An asparagine on a helix of the plasmid stabilization system protein was the most distinctive residue of the site studied here: all three complementarity-determining regions (CDRs) of the starting nanobody met there, together with its framework. The rest of the site lay largely on the target's strands and adjoining loops.

Target sequence: MEFSLEISNHLQNKFNKLITKDKRQLEILNKKIKQILLNPFIFKPLKGEMKGARRVHISKSFVLVYEIDEKSKVVRLLDYDHHDKIYKK

Starting nanobody: DVQLVESGGGLVQAGGSLRLSCAASGFTFSRSYMYWGRQAPGKGREWVSDITSSGGYIYYASSVKGRFTISRDNAKNTLYLQMNNLKPEDTALYYCVKRLYKGGQFYDVWGQGTQVTVSS

In silico complex, binder last:
């Protein structure tokens, strides 16, 4: 069964801004999301990460954070930001 | 086909309460991100509250935080909005909304809405 995808309103707003600000970045994001939907486990968690969250680099400086709900077959996009902000506690 | 049917609206005095329901069909509700939106007369559509498929993450607009409670019953394919301490500015057509991913983009599917009117 194929995984479904979900995104909060605030993260959707971040993506909507990329349509006008950086269309190329949005294209990279969409390509990575497609890869994740085909195989949610394709990108490994970083060492030291808890809770099963996964991170994928988007260009040099940005990170998309997602989690996998295996029971429900849902990929949940959690955040997208500059790596300095994502890796900050 | 996605079907979202809102109910539970009505006329209520300020300070009162209403509980909205959204019966969902035509998709796997338990795997879907859902939210409530509203549209007051003469204004644009406004996000009110959203909830993840599992119910594990819940968010509220600042204007309703502490007064409204979103919930879902995945066994009954139903989304809820408990509205307490209603104010005249809460008067609006309230919509159940399903978010979907298609063609590399996210889209929202809106129901027909249920009217909430709060009199002073």
């Amino acid at each position: 069964m194929e995984f479904s995808l979900e995104i909060s309103n605030h993260l959707q707003n971040k993506f909507n801004k990329l349509i006008t600000k950086d269309k190329r970045q949005l294209e990279i994001l969409n390509k990575k999301i497609k890869q994740i939907l085909l195989n949610p486990f394709i990108f490994k968690p970083l060492k030291g990460e808890m809770k099963g969250a996964r991170r994928v680099h988007i260009s040099k400086s940005f990170v998309l954070v997602y989690e996998i709900d295996e029971k429900s077959k849902v990929v949940r996009l959690l955040d997208y930001d500059h790596h300095d902000k994502i890796y900050k506690k | 086909d996605v079907q979202l049917v809102e109910s539970g609206g009505g006329l209520v005095q300020a300070g009162g309460s209403l509980r909205l329901s959204c019966a969902a069909s035509g998709f796997t509700f338990s795997r879907s991100y859902m939210y409530w939106g509203r549209q007051a007369p003469g204004k644009g559509r406004e996000w009110v509250s959203d909830i993840t498929s599992s119910g594990g993450y819940i968010y509220y607009a600042s204007s309703v935080k502490g007064r409204f409670t979103i919930s879902r019953d995945n066994a009954k394919n139903t989304l809820y909005l408990q509205m307490n301490n209603l104010k005249p500015e809460d008067t609006a057509l309230y919509y159940c909304v399903k978010r979907l991913y298609k063609g590399g983009q996210f889209y929202d599917v809106w129901g027909q809405g249920t009217q909430v009117t709060v009199s002073s």

Every structure and every effect on binding described here was predicted by computation, and none was measured. Residues are numbered sequentially along each chain rather than by an antibody scheme, and all edits were made in the binder.

## R99Q

The CDR3 edit R99Q greatly reduced predicted binding. R99 had hydrogen-bonded to target N9 and the backbone of I7 and S8, while lying against I7 and Q12. The mutant could not be placed reliably on the target. Glutamine also donates hydrogen bonds, but it may have lacked arginine's reach or charge.

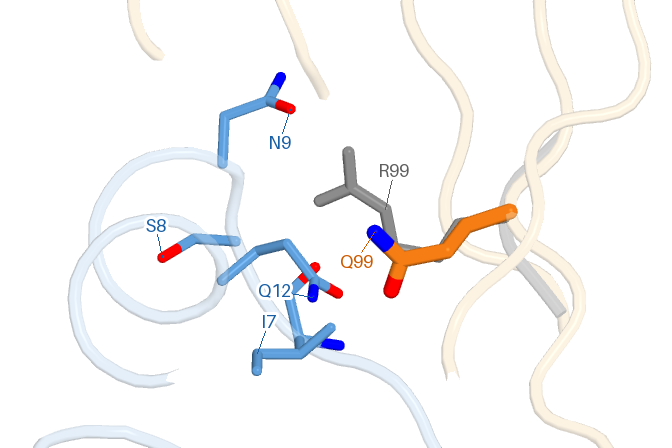
R99Q laid onto the earlier pose, with the old side chain in gray, the new one in orange and target I7, S8, N9 and Q12 in blue. The close-ups each come from a single predicted structure, whose polar contacts are dashed; the text follows the consensus of the predictions, so the two can differ.

## R99S

R99S was computed to be unfavorable, and its pose was uncertain. Serine's hydroxyl sits close to the main chain, probably too far from target I7, S8 and N9 to take over arginine's hydrogen bonds.

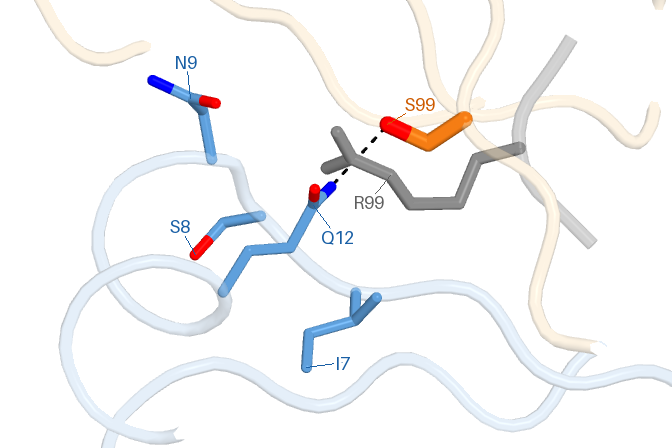
R99S beside target I7, S8, N9 and Q12.

## S53E

In CDR2, S53E was predicted to diminish binding. The serine had hydrogen-bonded to target E6 and R76, and its backbone also bonded to E6. No dependable pose emerged for the mutant, but glutamate plausibly crowded this spot and brought a negative charge close to that of E6.

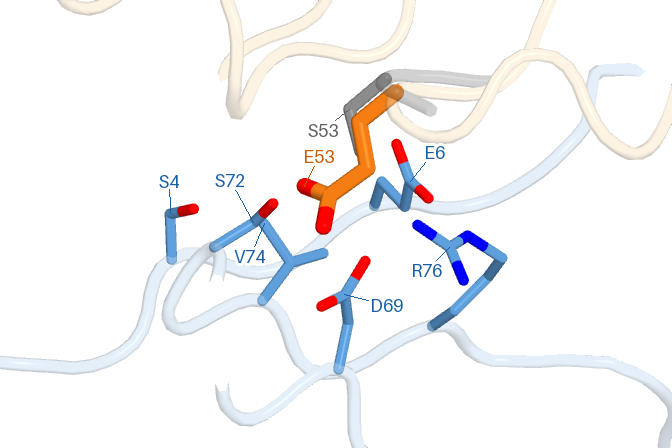
S53E laid onto the earlier pose, near target E6, D69 and R76.

## R99N

The R99N mutant was much less likely to bind, by the model, and found no clear position on the target. Asparagine carries a neutral amide on an even shorter arm than glutamine, so it presumably could not span target I7 to Q12 as arginine had.

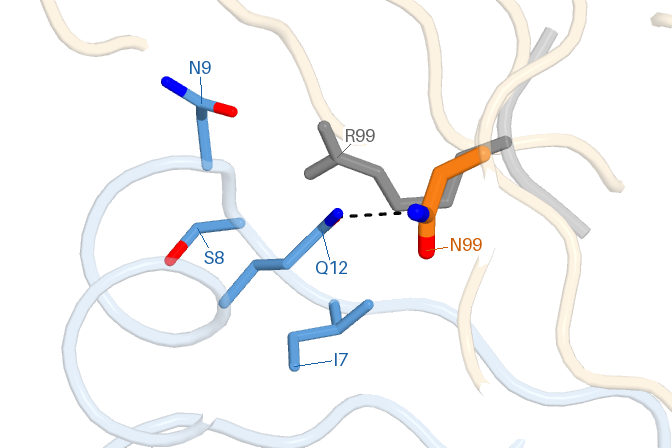
R99N with target I7, S8, N9 and Q12.

## Y33N

Predicted binding was sharply reduced by Y33N in CDR1. The tyrosine ring had rested across target E6, I7 and S8. Although the mutant's contacts could not be established, a small polar amide would offer little of the flat surface that covered this stretch.

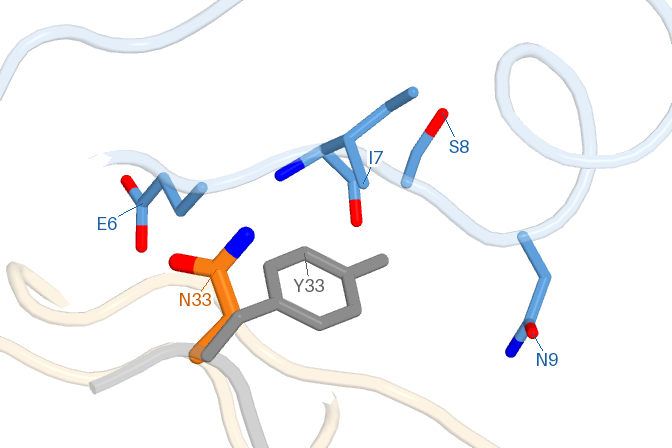
Y33N laid onto the earlier pose, along target E6, I7, S8 and N9.

## F106L

The CDR3 edit F106L was computed to be unfavorable. Phenylalanine had packed against a hydrophobic patch formed by target L5, I7 and L77, whereas the mutant had no trustworthy pose. Leucine is also hydrophobic, which suggested that the ring's size or shape mattered.

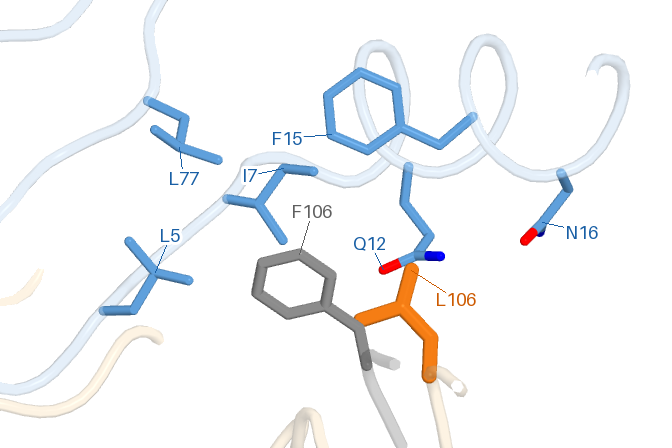
F106L laid onto the earlier pose, near target L5, I7 and L77.

## R31S

R31S, in CDR1, reduced predicted binding. The arginine had hydrogen-bonded to the backbone of target E2, S72 and K73 and leaned on S72 and V74, while its own backbone bonded to S4. The mutant's placement was unresolved, but serine was probably too short to link these separate segments of the target.

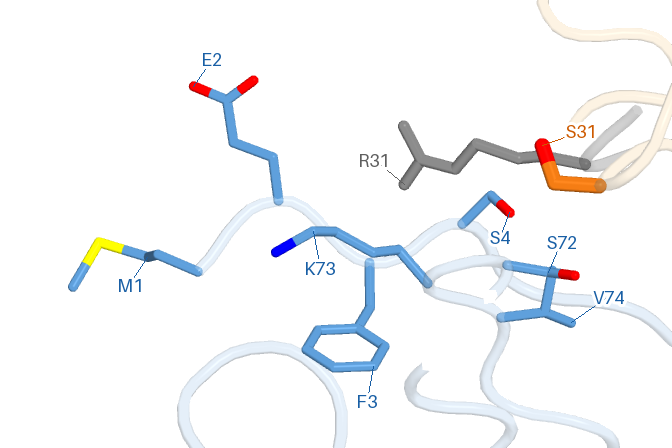
R31S among target E2, S4, S72, K73 and V74.

## R99Y

R99Y was predicted to diminish binding severely, and no convincing complex was obtained. Tyrosine is long, but its rigid ring and single hydroxyl seemed a poor substitute for arginine's flexible chain and spread of donors at target I7, S8 and N9.

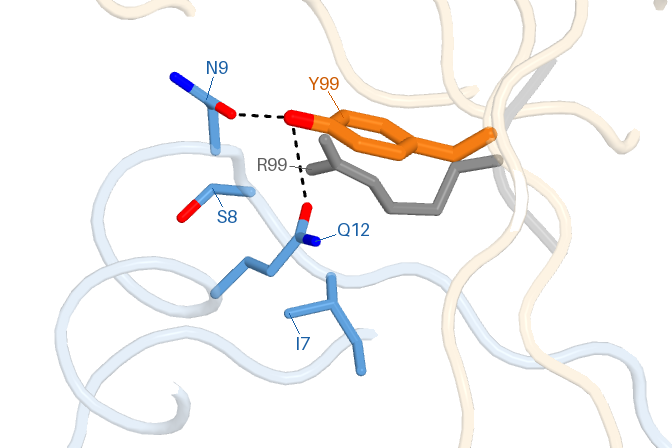
R99Y facing target I7, S8, N9 and Q12.

## S53L

By the model, S53L left the nanobody less likely to bind, with its orientation in doubt. A leucine side chain cannot make serine's hydrogen bonds to target E6 and R76. Taken with S53E, this suggested a preference for a small polar residue.

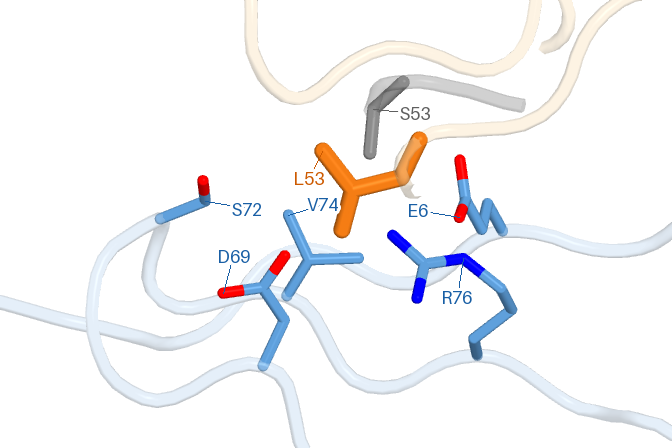
S53L laid onto the earlier pose, near target E6, V74 and R76.

## T52R

The CDR2 edit T52R was computed to be unfavorable. Threonine had sat against target R76, and the mutant gave no reliable pose. A long, positively charged side chain may have crowded or repelled the target's arginine. The starting design remained the running best.

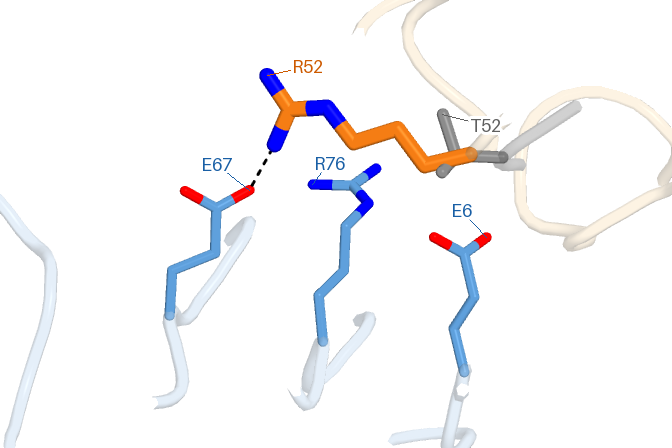
T52R beside target E6, E67 and R76.

## S30Y

The CDR1 edit S30Y was predicted to boost binding greatly. Serine had made no lasting contact with the target, whereas tyrosine lay against S72, on the loop already engaged by binder R31. The larger side chain apparently bridged a gap and extended the interface. Y30 was carried forward in the new running best.

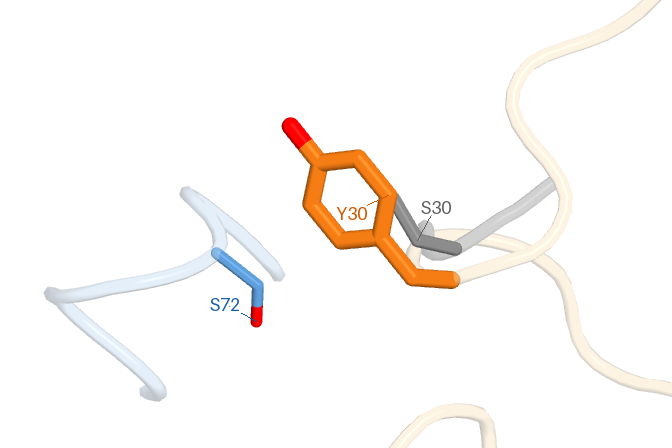
S30Y next to target S72.

## Y101F

Y101F, in CDR3, reduced predicted binding relative to the new running best. Both rings rested on the hydrophobic target residues L5 and L37, so the contacts did not explain why removing the hydroxyl mattered. Tyrosine was retained.

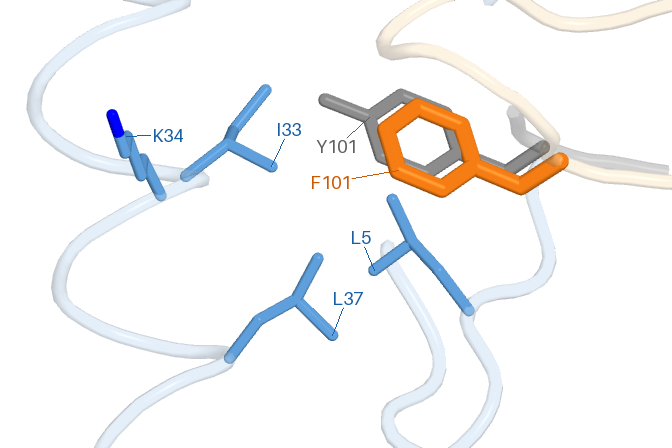
Y101F with target L5, I33, K34 and L37.

## Y35L

Predicted binding was improved by the CDR1 edit Y35L. Leucine packed against target N9, as tyrosine had. The smaller aliphatic side chain may have fitted more easily among the binder residues gathered around N9, although the contacts alone did not show why. L35 joined Y30 in the running best.

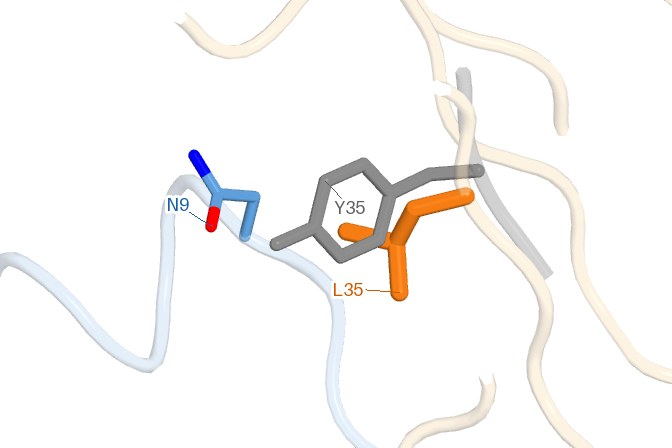
Y35L next to target N9.

## Y33W

Y33W was computed to be strongly unfavorable, and the mutant could not be positioned with confidence. Tryptophan may have been too bulky for tyrosine's place over target E6, I7 and S8. Since asparagine had also fared poorly, the position appeared to favor tyrosine's particular size and shape.

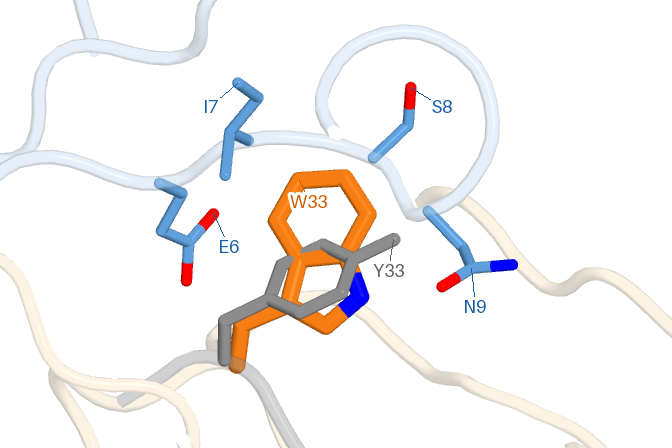
Y33W along target E6, I7, S8 and N9.

## Y59W

With Y59W in CDR2, predicted binding was essentially unchanged. Tryptophan kept tyrosine's contact with target S8 and also reached H10. There seemed to be room for a larger ring, but the added contact brought no clear benefit, and the running best kept Y59.

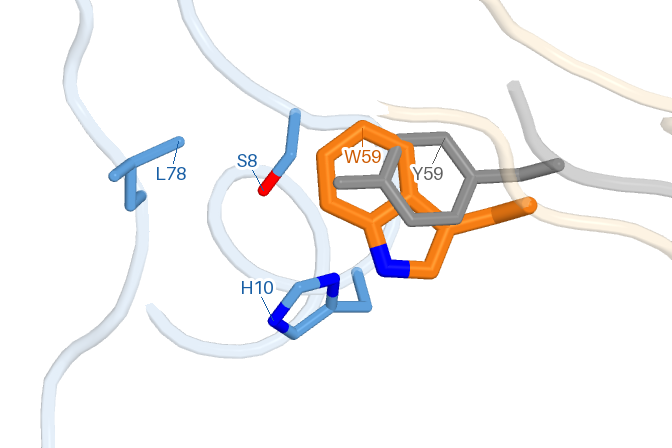
Y59W near target S8, H10 and L78.

## R99W

R99W made the nanobody far less likely to bind, by the model. In the running best, R99's only steady contact was its hydrogen bond to target N9, yet the tryptophan mutant had no well-defined pose. As with the other replacements, the loss of a long, flexible, charged donor was a plausible cause. The contacts did not reveal why serine had cost less than the rest.

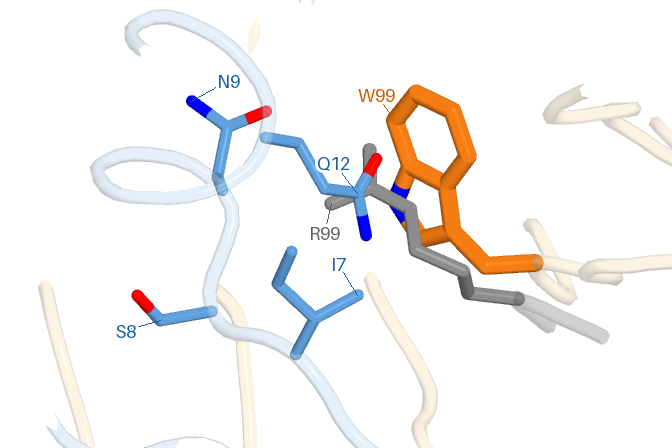
R99W beside target I7, S8, N9 and Q12.

## T52S

T52S left predicted binding about the same. Threonine had packed against target R76, whereas serine only grazed E6 and R76. Set beside T52R, this suggested that a small side chain mattered more than the packing supplied by threonine's methyl group. The edit was not carried forward.

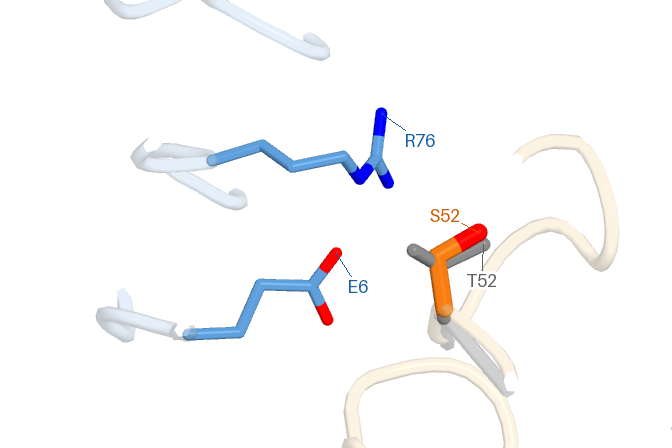
T52S with target E6 and R76.

## R31G

R31G was predicted to diminish binding greatly. In the running best, arginine lay against target M1, S72 and V74 and hydrogen-bonded to the backbone of E2, S72 and K73. Glycine made only faint contact with E6 and V74. Losing the side chain probably accounted for the result, and a more flexible CDR1 may have contributed.

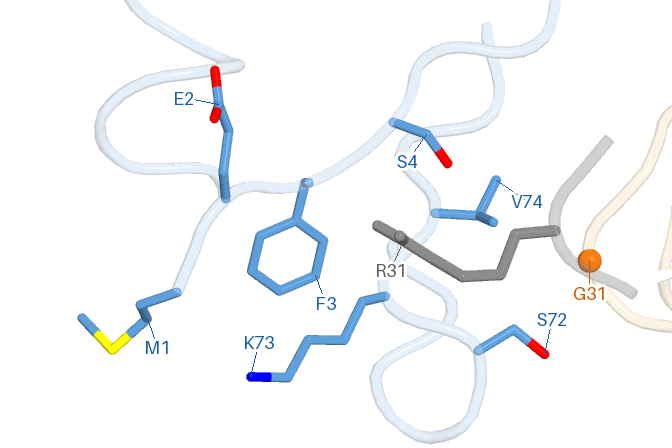
R31G among target M1, E2, S72, K73 and V74.

## R31S with Y30 and L35

Made in the running best that carried Y30 and L35, R31S was again computed to be unfavorable. Serine merely brushed target S4, S72 and V74, and the hydrogen bonds to the target backbone were gone. The neighboring binder Y30 apparently could not make up for them, and R31 was kept.

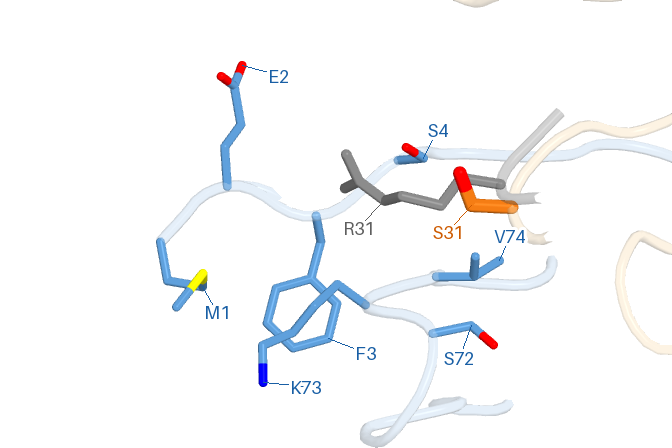
R31S near target E2, S4, S72, K73 and V74.

## What the target favored

The best design overall combined S30Y and Y35L, and its predicted binding was greatly improved over that of the start. Its interface was modelled with confidence.

Final nanobody: DVQLVESGGGLVQAGGSLRLSCAASGFTFYRSYMLWGRQAPGKGREWVSDITSSGGYIYYASSVKGRFTISRDNAKNTLYLQMNNLKPEDTALYYCVKRLYKGGQFYDVWGQGTQVTVSS

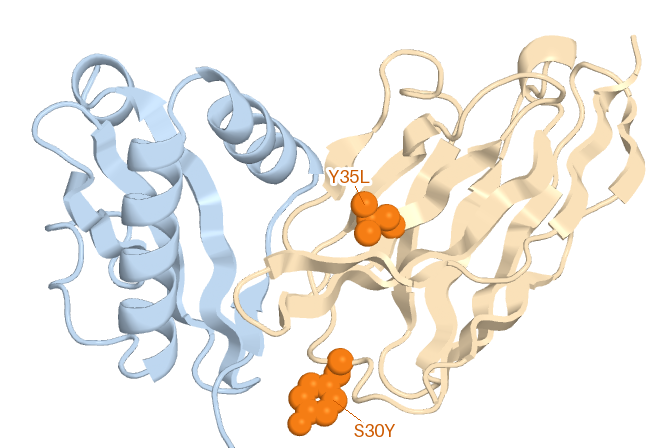
The final complex, with the target in pale blue, the binder in pale orange and the changed side chains, Y30 and L35, as orange spheres.

The predictions favored arginine at binder positions 31 and 99, the first hydrogen-bonding to the backbone of target E2, S72 and K73 and the second to N9. They also favored particular aromatic rings on the binder: Y30 against target S72, Y33 across E6 to S8, Y101 on L5 and L37, and F106 along L5 to I7. Leucine was preferred to tyrosine at position 35, beside target N9. Near target E6 and R76, small hydroxyl-bearing residues did best, with serine at 53 and either threonine or serine at 52. Position 59 accepted tyrosine or tryptophan. Binder W47 and D50 also met target N9, and Y57 met E67, R76 and L78, but these positions were not varied.

The predictions argued against replacing either arginine, placing bulky or charged side chains at 52 or 53, and exchanging the rings at 33, 101 or 106, even for chemically similar residues.